# Lecture notes: designing a minibinder against an Nmd3 N-terminal domain-containing protein

The most distinctive residue of this site is a phenylalanine on a β-strand of the target, an aromatic ring within the binder's reach. Greasy and charged side chains surround it, so a partner must offer both oily surface and well-placed charge. The target is a bacterial Nmd3 N-terminal domain-containing protein, and the sequence used may be a single domain of it.

Target sequence: MTQPSRKRGVEEKGQRTARSTDVYMSKDGMEVSYCTKCGVINRQKRWIMDPLELAQLKEDPSVGKIVCPACLKMQDKVPGGFLTLSGSYLGKHETEILELIKNTEEKSRNKNPLGRIMEIKQEGDVLTLLTTLDKLAEKLGKEIYKAHSGELNHQWSHGENYVRVNWKRDL

Starting binder, 75 residues: QDYYFYQDYIYFMRKLKDPKNTAEKLTKRYETFKSNMEKYIDNSENKSEPKFFLDIATKIYEKRLKKIKKKEKKQ

The predicted pose of the binder on its target:
Amino acid sequence: MTQPSRKRGVEEKGQRTARSTDVYMSKDGMEVSYCTKCGVINRQKRWIMDPLELAQLKEDPSVGKIVCPACLKMQDKVPGGFLTLSGSYLGKHETEILELIKNTEEKSRNKNPLGRIMEIKQEGDVLTLLTTLDKLAEKLGKEIYKAHSGELNHQWSHGENYVRVNWKRDL
Amino acid sequence: QDYYFYQDYIYFMRKLKDPKNTAEKLTKRYETFKSNMEKYIDNSENKSEPKFFLDIATKIYEKRLKKIKKKEKKQ
Repeated sequence: MTQPSRKRGVEEKGQRTARSTDVYMSKDGMEVSYCTKCGVINRQKRWIMDPLELAQLKEDPSVGKIVCPACLKMQDKVPGGFLTLSGSYLGKHETEILELIKNTEEKSRNKNPLGRIMEIKQEGDVLTLLTTLDKLAEKLGKEIYKAHSGELNHQWSHGENYVRVNWKRDL
Repeated sequence: QDYYFYQDYIYFMRKLKDPKNTAEKLTKRYETFKSNMEKYIDNSENKSEPKFFLDIATKIYEKRLKKIKKKEKKQ
């Protein structure tokens, strides 16, 4: 196996646990269903947001009614990702970074509507985010690193669908 | 060591929803969970991560415990 060259300032530890082991993602039965909380549609193994299709599905009694994995994770407070942003650079660029976070989540939701920010908390010069999916936390970290440099590390949990992502930059 | 706090957190959050909880049983589970989380915090370079999960669990535990105690007093 040949590894690609690493960018300076990025560190990765561990390996992502396969998504098939995520208990929130298991499903059997209905060919089509929709989430009663947020309206995402599950068709076989695909999750989409389509308001016109949803309106049609709501009129069909054979369609399953569920609470999707994202809504369940938010309800249960069980995140897939924990993202920490820190450093003196953050305080001077907070508005730009928050806009990038918002835009990144929005674009990511178009591809996978289960990826959501669950919580954002600021304590001093540290900004903490929880995400429903590990891949969203990874994407957020990568996008911030791309736009703002600094130092980025990822550390995957052994055997769990959970990632710790840390980004730091000082002036 | 780095992620064992996460497994303890997930386990505890599931036990919060057990309909068979008594106030005594849930309190004992919380005290064990809190003690374990405090050890993870003491041993962690990033103390804010396990603290964040402990804070979430504590808030939900307190709300749940209050509801259970109210139910037990209506007996």

Every structure and every verdict on binding below was computed; nothing was tested at the bench.

The phenylalanine is target F82. Near it lie target P79, Y162 and R164, the strand residues E119, K121, T128 and L130, and the loop residues K77 and V78. The starting binder met this surface with helix 1 and helix 3. Its F52 and F53 lay against F82, its E49 paired with R164, and its K17 paired with D76. Each variant below was built on the incumbent, the best design so far.

## Y3I and N46T

This variant changed Y3, near the start of helix 1, and N46, in the loop before helix 3. Y3 hydrogen-bonded to the backbone of target Q155 and lay against W156, S157, Y162 and R164. N46 only grazed T84 and N166.

Evaluated Y3I with N46T. This binder was predicted to bind about as strongly as the incumbent, which stayed in place. I3 kept only S157, and T46 held nothing consistently. The lost tyrosine contacts were apparently worth little overall, though the pairing hides each substitution's own effect.

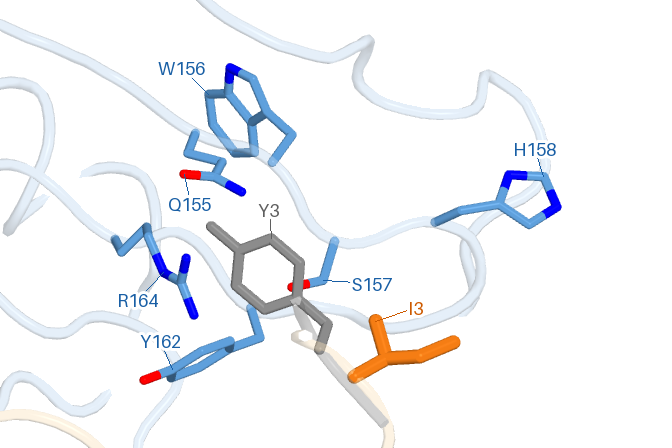
Y3I, with the old side chain gray, the new one orange and target residues Q155, W156, S157, Y162 and R164 in blue. Each close-up shows one of several predicted models, with close polar atoms joined by dashes; the text counts only contacts that most of the models share.

## F5E and S48A

F5, on helix 1, made slight contact with target Y162 and R164. S48, early in helix 3, brushed F82. One variant replaced both.

Following F5E and S48A, the modelled complex showed improved binding, and this variant became the incumbent. E5 still only skimmed R164, while A48 lightly touched F82 and T128. Elsewhere, the binder's Y6 gained contact with P79 and N46 a hydrogen bond to N166, while F53 lost P79. These modest changes do not clearly explain the gain, and neither substitution can claim it alone.

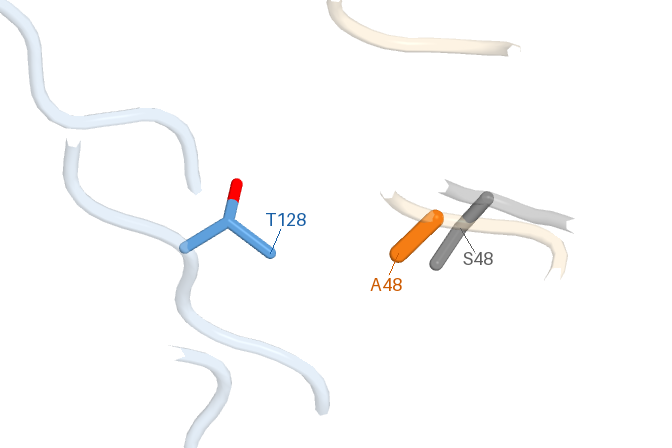
S48A beside target residue T128.

## D2N and N46S

D2, in the loop ahead of helix 1, hydrogen-bonded to target Q155, and its backbone made a second hydrogen bond to R164. N46 now hydrogen-bonded to N166. This variant changed both residues.

With D2N and N46S in place, the complex was predicted to hold about as well as before, so the incumbent stood. N2 kept the backbone hydrogen bond to R164 but lost Q155, and S46 had no dependable partner. The two lost hydrogen bonds probably contributed little here.

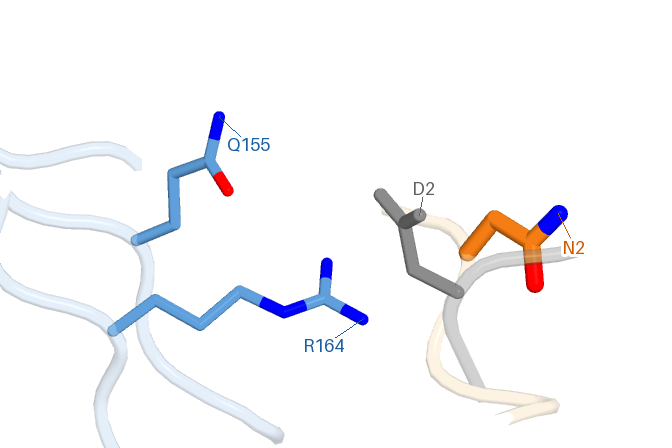
D2N with target residues Q155 and R164.

## E5I and E49H

E5 merely skimmed target R164. E49, on helix 3, did much more: it lay against F82, Y162 and R164, hydrogen-bonded to Y162 and formed a salt bridge with R164. Both were replaced.

E5I with E49H rendered the binder neither clearly more nor clearly less potent in the predictions, and the incumbent was retained. I5 found no lasting contact. H49 kept its packing and the hydrogen bond to Y162 but gave up the salt bridge. F53 regained P79, while D2 lost its backbone hydrogen bond to R164. The contacts H49 preserved may have offset the missing charge pair.

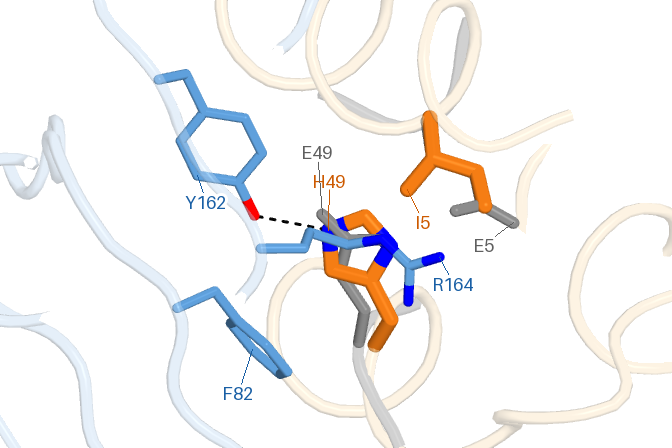
E5I and E49H with target residues F82, Y162 and R164.

## Y6S and I10W

Y6 and I10 sit one turn apart on helix 1. Y6 hydrogen-bonded to the backbone of target P79 and covered P79, E160 and Y162. I10 rested on V78. This variant made one side chain much smaller and the other much larger.

Let's talk about Y6S and I10W. Together they were predicted to hurt binding, and the incumbent stayed. S6 hydrogen-bonded to E160 and touched Y162 but lost P79, while W10 reached V78, E160 and Y162. Serine is probably too small to replace the surface tyrosine covered, although the tryptophan may share the blame.

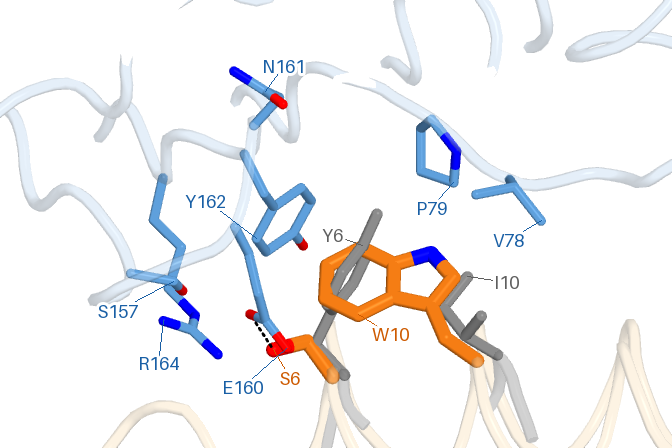
Y6S and I10W with target residues V78, P79, E160 and Y162.

## Q7H and Y9M

Q7, on helix 1, had only a glancing contact with target E160. Y9, two residues on, hydrogen-bonded to the backbone of K77. Both were substituted.

Evaluated Q7H with Y9M. This binder was predicted to bind far more weakly than the incumbent, which was kept. H7 gained packing and a hydrogen bond with E160, but M9 lost the bond to K77 and merely brushed R164. The binder also settled differently: F53 gained P79, while D2 lost its backbone hydrogen bond to R164, Y3 lost S157 and F52 lost K121. Methionine has no hydroxyl to replace tyrosine's hydrogen bond, which may be part of the problem.

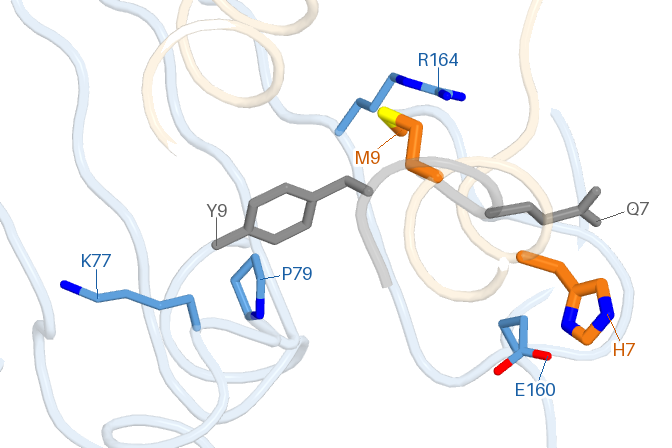
Q7H and Y9M with target residues K77, P79, E160 and R164.

## F53D and I56N

These two helix 3 residues contributed oily surface. F53 lay against target F82 and Y162, and I56 against K77. The variant put an acid at 53 and a polar amide at 56.

Following F53D and I56N, the complex showed severely impaired binding by prediction, and the incumbent remained. The model could not place this binder reliably, so its new contacts cannot be read. A plausible reason is that charged and polar groups poorly replace greasy ones beside an aromatic ring. The two effects remain unseparated.

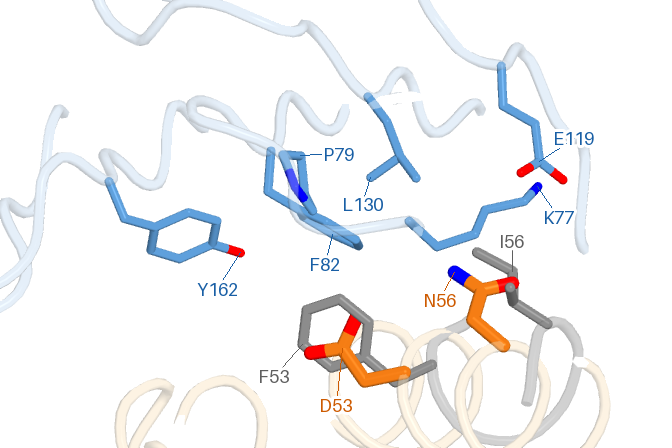
F53D and I56N with target residues K77, F82 and Y162.

## Y9W, I10L, A48N and F52G

Four substitutions came together. On helix 1, Y9 hydrogen-bonded to the backbone of target K77 and I10 rested on V78. On helix 3, A48 grazed F82 and T128, while F52 lay across F82, E119, K121, T128 and L130.

Owing to Y9W, I10L, A48N and F52G, the complex weakened greatly in the predictions, and the incumbent was unchanged. W9 kept the hydrogen bond and added packing on K77, L10 kept V78, and N48 moved onto T84. G52 merely grazed F82. Removing the whole aromatic side chain at 52 is the most visible loss, but a four-way change cannot prove its role.

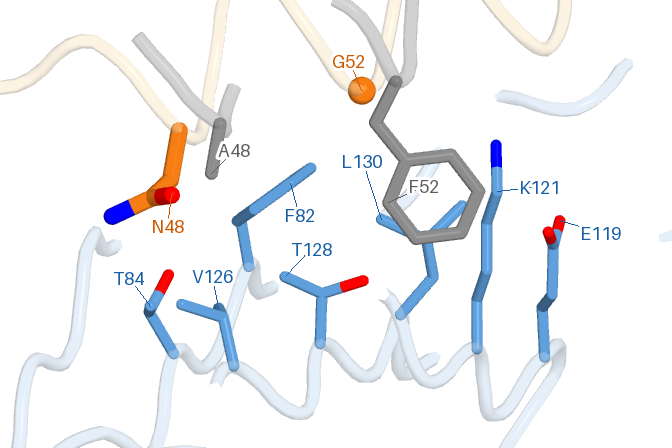
A48N and F52G with target residues F82, T84, E119, K121, T128 and L130.

## Y3E and E49V

In the incumbent, Y3 touched only target S157. E49 still packed on F82, Y162 and R164, with its hydrogen bond to Y162 and salt bridge to R164. This variant placed an acid at 3 and removed one at 49.

Y3E with E49V rendered the binder far less potent in the predictions, so the incumbent stayed. E3 packed on S157 and H158 and hydrogen-bonded to the backbone of H158. V49 kept F82 and R164 but, lacking a charge or polar group, lost both the salt bridge and the bond to Y162. That loss may have mattered, though E3 changed at the same time.

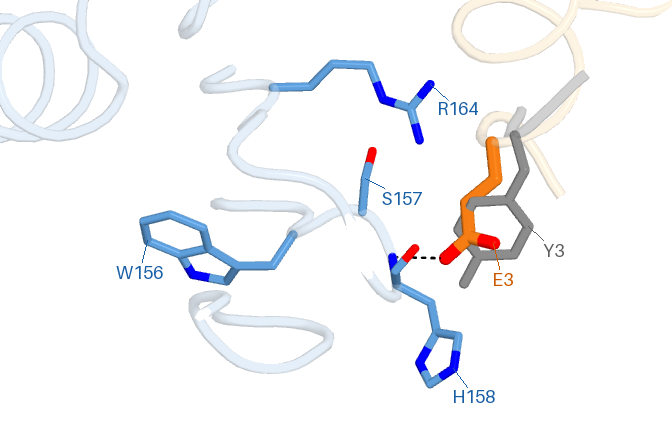
Y3E with target residues W156, S157, H158 and R164.

## D2S and Y3E

Here E3 came with a different partner. D2 hydrogen-bonded to target Q155 and, through its backbone, to R164. Y3 lay against S157.

Let's talk about D2S and Y3E. The pair was predicted to help binding, and this variant became the incumbent. S2 kept the backbone hydrogen bond to R164 but lost Q155, and E3 only skimmed H158. The binder's Q1 gained packing on R164. Such slender contacts leave the improvement largely unexplained. Still, E3 was acceptable in this setting, where E49 remained.

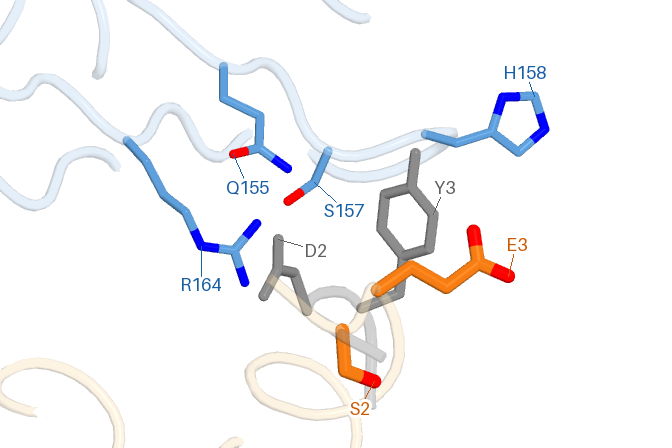
D2S and Y3E with target residues Q155, S157, H158 and R164.

## Y9D and F52L

Y9 hydrogen-bonded to the backbone of target K77, and F52 covered F82, E119, K121, T128 and L130. The variant put an acid at 9 and a smaller, non-aromatic side chain at 52.

Evaluated Y9D with F52L. This binder was predicted to bind far more weakly than the incumbent, which was retained. No trustworthy placement emerged, so there are no new contacts to interpret. Leucine is greasy but lacks phenylalanine's flat ring, which may matter against F82; the change at 9 is an equally open suspect.

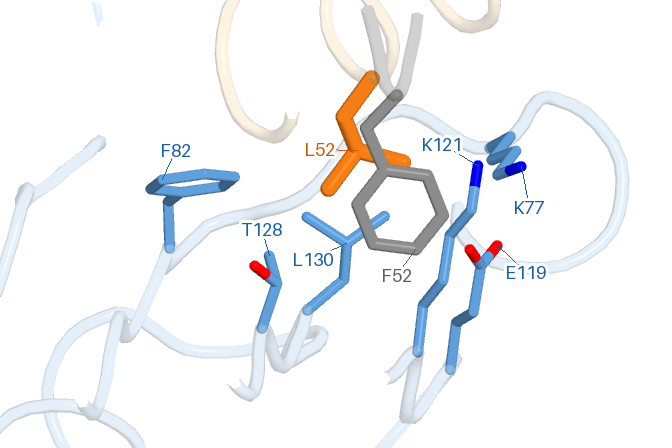
F52L with target residues F82, E119, K121, T128 and L130.

## A48V and E49F

These neighbors open helix 3. A48 lightly touched target F82, V126 and T128. E49 packed on F82, Y162 and R164, hydrogen-bonded to Y162 and paired with R164. Both became larger, oily residues.

Following A48V and E49F, the predicted complex showed severely impaired binding, and the incumbent stood. V48 packed on F82, and F49 on F82, T84 and R164. S2 gained a hydrogen bond to Q155, but Q1 lost R164, Y6 lost P79 and N46 lost a hydrogen bond to T84. Extra greasy contact seemingly did not repay the lost charge pair and hydrogen bond at 49.

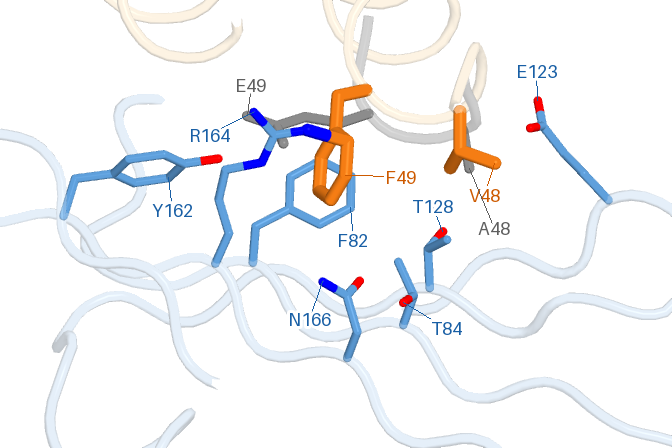
A48V and E49F with target residues F82, T84, T128, Y162 and R164.

## Y6F, Q7D, R14M and E49V

Three changes fell on helix 1 and one on helix 3. Y6 hydrogen-bonded to the backbone of target P79 and packed on P79, E160 and Y162. Q7 skimmed E160, and R14 had no regular partner. E49 held its packing, its hydrogen bond to Y162 and its salt bridge to R164.

Owing to Y6F, Q7D, R14M and E49V, the complex strengthened in the predictions, and this variant became the incumbent. The binder shifted on the target. F6 now covered P79, F82, Y162 and R164, M14 rested on V78, and V49 on F82. D7 hydrogen-bonded to Y162 and formed a salt bridge with R164. Y9 gained L130, while I10 exchanged V78 for P79 and Y162; Q1 and S2 lost their R164 contacts. A likely reason is that D7 took over the polar work of E49, leaving 6 and 49 free to be oily, but the four effects were not separated.

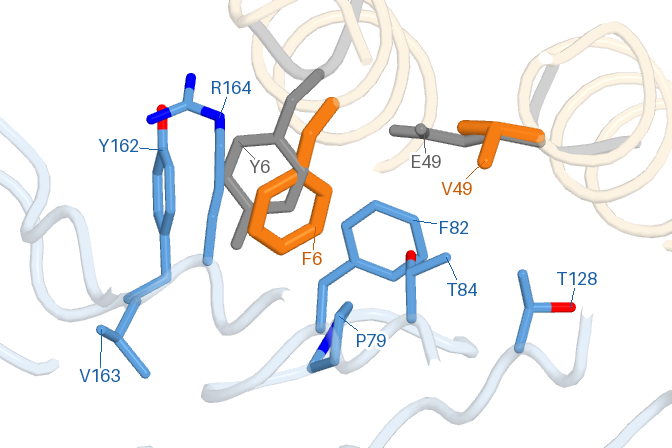
Y6F and E49V, the old binder laid onto the new pose, with target residues P79, F82, Y162 and R164.

## F6P, M14K, K15Q and K70L

F6 covered target P79, F82, Y162 and R164, and M14 rested on V78. K15, on helix 1, and K70, far along helix 3, had no regular target contact. All four were replaced.

F6P, M14K, K15Q and K70L together rendered the binder less potent in the predictions, and the incumbent was kept. P6 retained F82 and Y162 but lost P79 and R164, and K14 formed a salt bridge with E160. Q15 and L70 remained without partners. E5 gained a salt bridge with R164, Y4 a backbone hydrogen bond to it, and Y9 contact with F82. Against that, D7 lost its salt bridge, Y9 lost L130 and V49 lost F82. Proline fits poorly within a helix, a likely but unisolated cause.

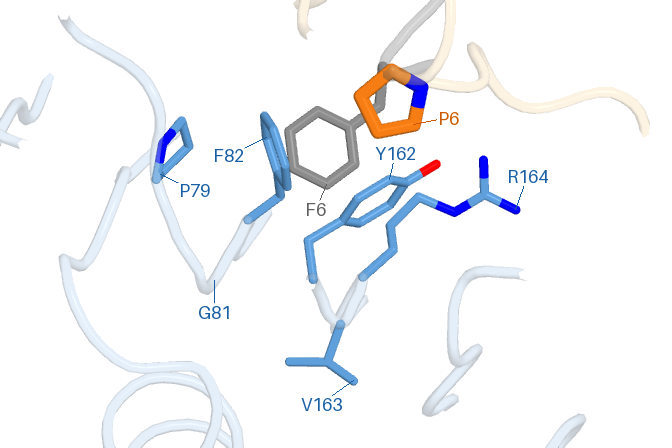
F6P with target residues P79, F82, Y162 and R164.

## M13F and I56L

M13, on helix 1, lightly touched target D76, K77 and V78. I56, on helix 3, packed on K77 and E119. Both replacements were themselves greasy.

Let's talk about M13F and I56L. They were predicted to hurt binding badly, and the incumbent stayed. The binder could not be placed with confidence, so the new contacts say nothing useful. Both sites remained oily, so a change of shape may be to blame, but which one mattered is unknown.

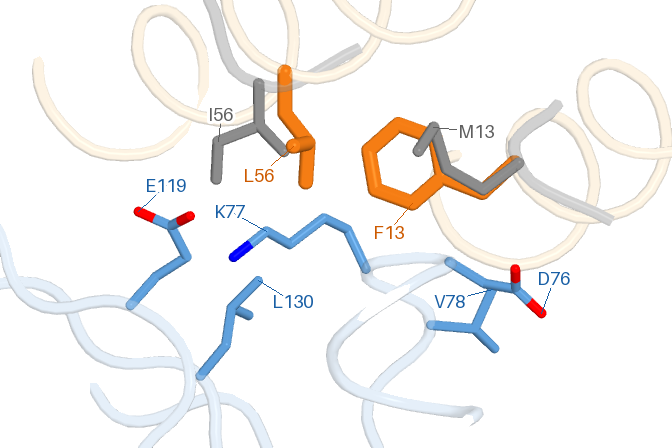
M13F and I56L, the variant laid onto the earlier design's pose, with target residues D76, K77, V78 and E119.

## K17R and I60Q

K17, on helix 1, hydrogen-bonded to target Y24 and both packed on and formed a salt bridge with D76. I60, on helix 3, lay against K77. This variant changed both.

Evaluated K17R with I60Q. This binder was predicted to bind about as strongly as the incumbent, which was not replaced. R17 kept the salt bridge and packed on Y24 and D76, but lost the hydrogen bond. Q60 kept K77 and gained a hydrogen bond to the backbone of Q75. Y9 added P79, and M13 added K77. Arginine's retained positive charge is a sensible reason for the small effect at 17.

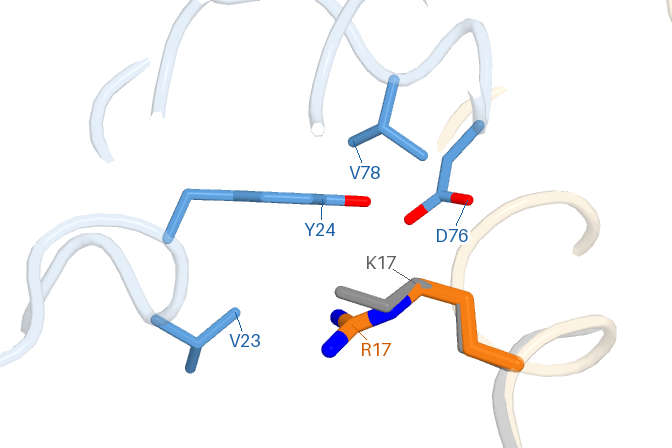
K17R, the old binder laid onto the new pose, with target residues Y24, D76 and V78.

## F6Y and V49E

This variant restored two earlier residues while leaving D7 and M14 in place. F6 covered target P79, F82, Y162 and R164; V49 packed on F82.

Following F6Y and V49E, the predicted complex showed impaired binding, and the incumbent remained. Y6 hydrogen-bonded to the backbone of P79 and packed on P79, E160 and Y162. E49 regained its hydrogen bond to Y162 and salt bridge to R164, and packed on F82 and R164. The binder shifted again: Q1 and S2 regained R164, with Q1 also making a backbone hydrogen bond to Q155, but D7 lost both polar contacts and Y9 lost L130. Apparently E49 displaced D7 from its role instead of adding to it.

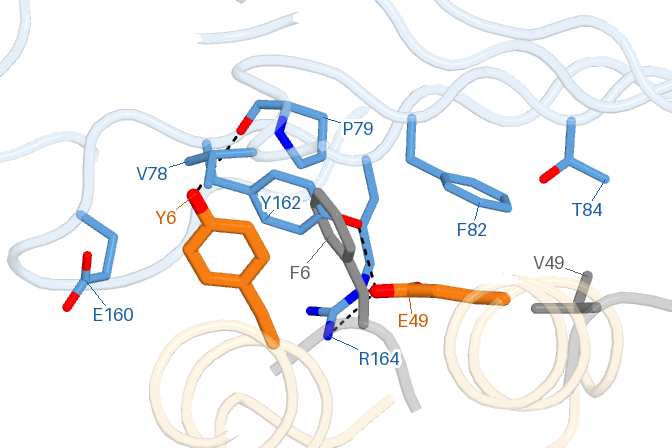
F6Y and V49E with target residues P79, F82, E160, Y162 and R164.

## K17R and K74L

K17 again held target Y24 by a hydrogen bond and D76 by packing and a salt bridge. K74, near the end of helix 3, had no regular target contact. K17R returned here with a different partner.

With K17R and K74L in place, the complex was predicted to hold about as well as before, and the incumbent was kept. R17 retained every contact of K17 and added packing on Y24. L74 still met nothing consistently, while F52 gained L129. Keeping the positive charge at 17 again offers a simple explanation.

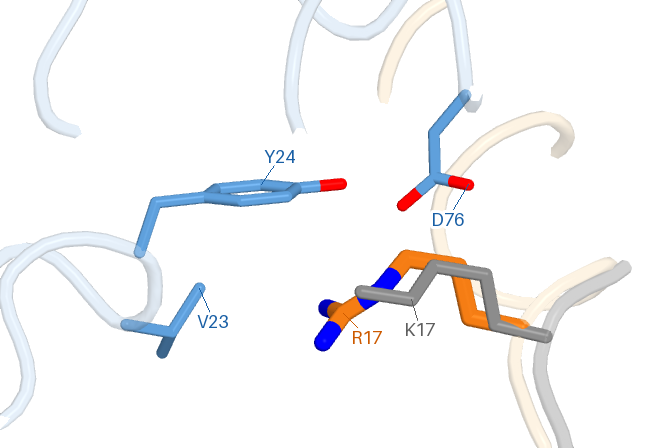
K17R with target residues V23, Y24 and D76.

## The design that emerged

The best design was the variant that brought in Y6F, Q7D, R14M and E49V, on top of F5E, S48A, D2S and Y3E. It was predicted to bind far better than the starting binder, with a confidently modelled interface.

Final sequence: QSEYEFDDYIYFMMKLKDPKNTAEKLTKRYETFKSNMEKYIDNSENKAVPKFFLDIATKIYEKRLKKIKKKEKKQ

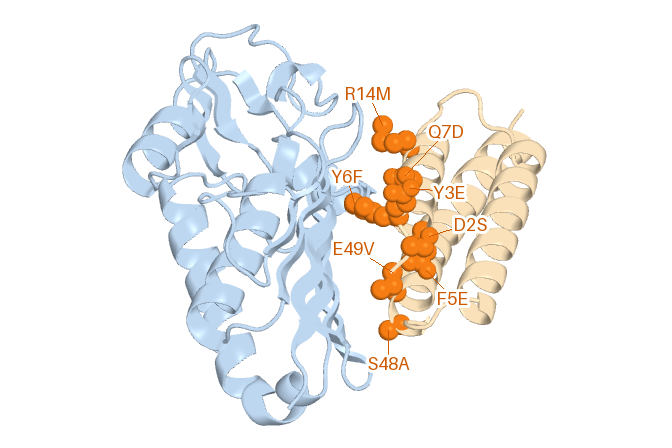
The whole final complex, target pale blue and binder pale orange, with side chains that differ from the start as orange spheres.

## What this target wants from a binder

The predictions favor an aromatic, oily center. F52 and F53 on helix 3 lie against target F82, with F52 also spanning E119, K121, T128 and L130. Losing the aromatic at either position accompanied a large predicted drop, though always alongside other changes. I56 is best left alone: both asparagine and leucine appeared in badly weakened variants.

Position 9 favors tyrosine, which hydrogen-bonds to the backbone of K77. Methionine, aspartate and tryptophan all came with large losses, but never alone; tryptophan even kept that bond, so the bond is not the whole story.

Near Y162 and R164, the predictions favor one well-placed acid. E49 can fill that role, or D7 can, with phenylalanine at 6 and valine at 49 supplying oily surface. Valine at 49 accompanied a large loss without D7 and a gain with it, so these positions should be designed as a set. Histidine at 49 was tolerated, while phenylalanine there was not, at least alongside A48V. Serine and proline at 6 both fared worse in mixed variants.

Position 17 needs a positive charge for D76, and lysine or arginine serves. Small alanine suits 48, where asparagine and valine appeared only in weakened combinations. Positions 2, 5, 46 and 60 look more forgiving, and position 3 depends on its companions.

What to avoid, then, is charge or polarity in the greasy center, a proline in helix 1, and removing the acid that serves R164 without supplying another.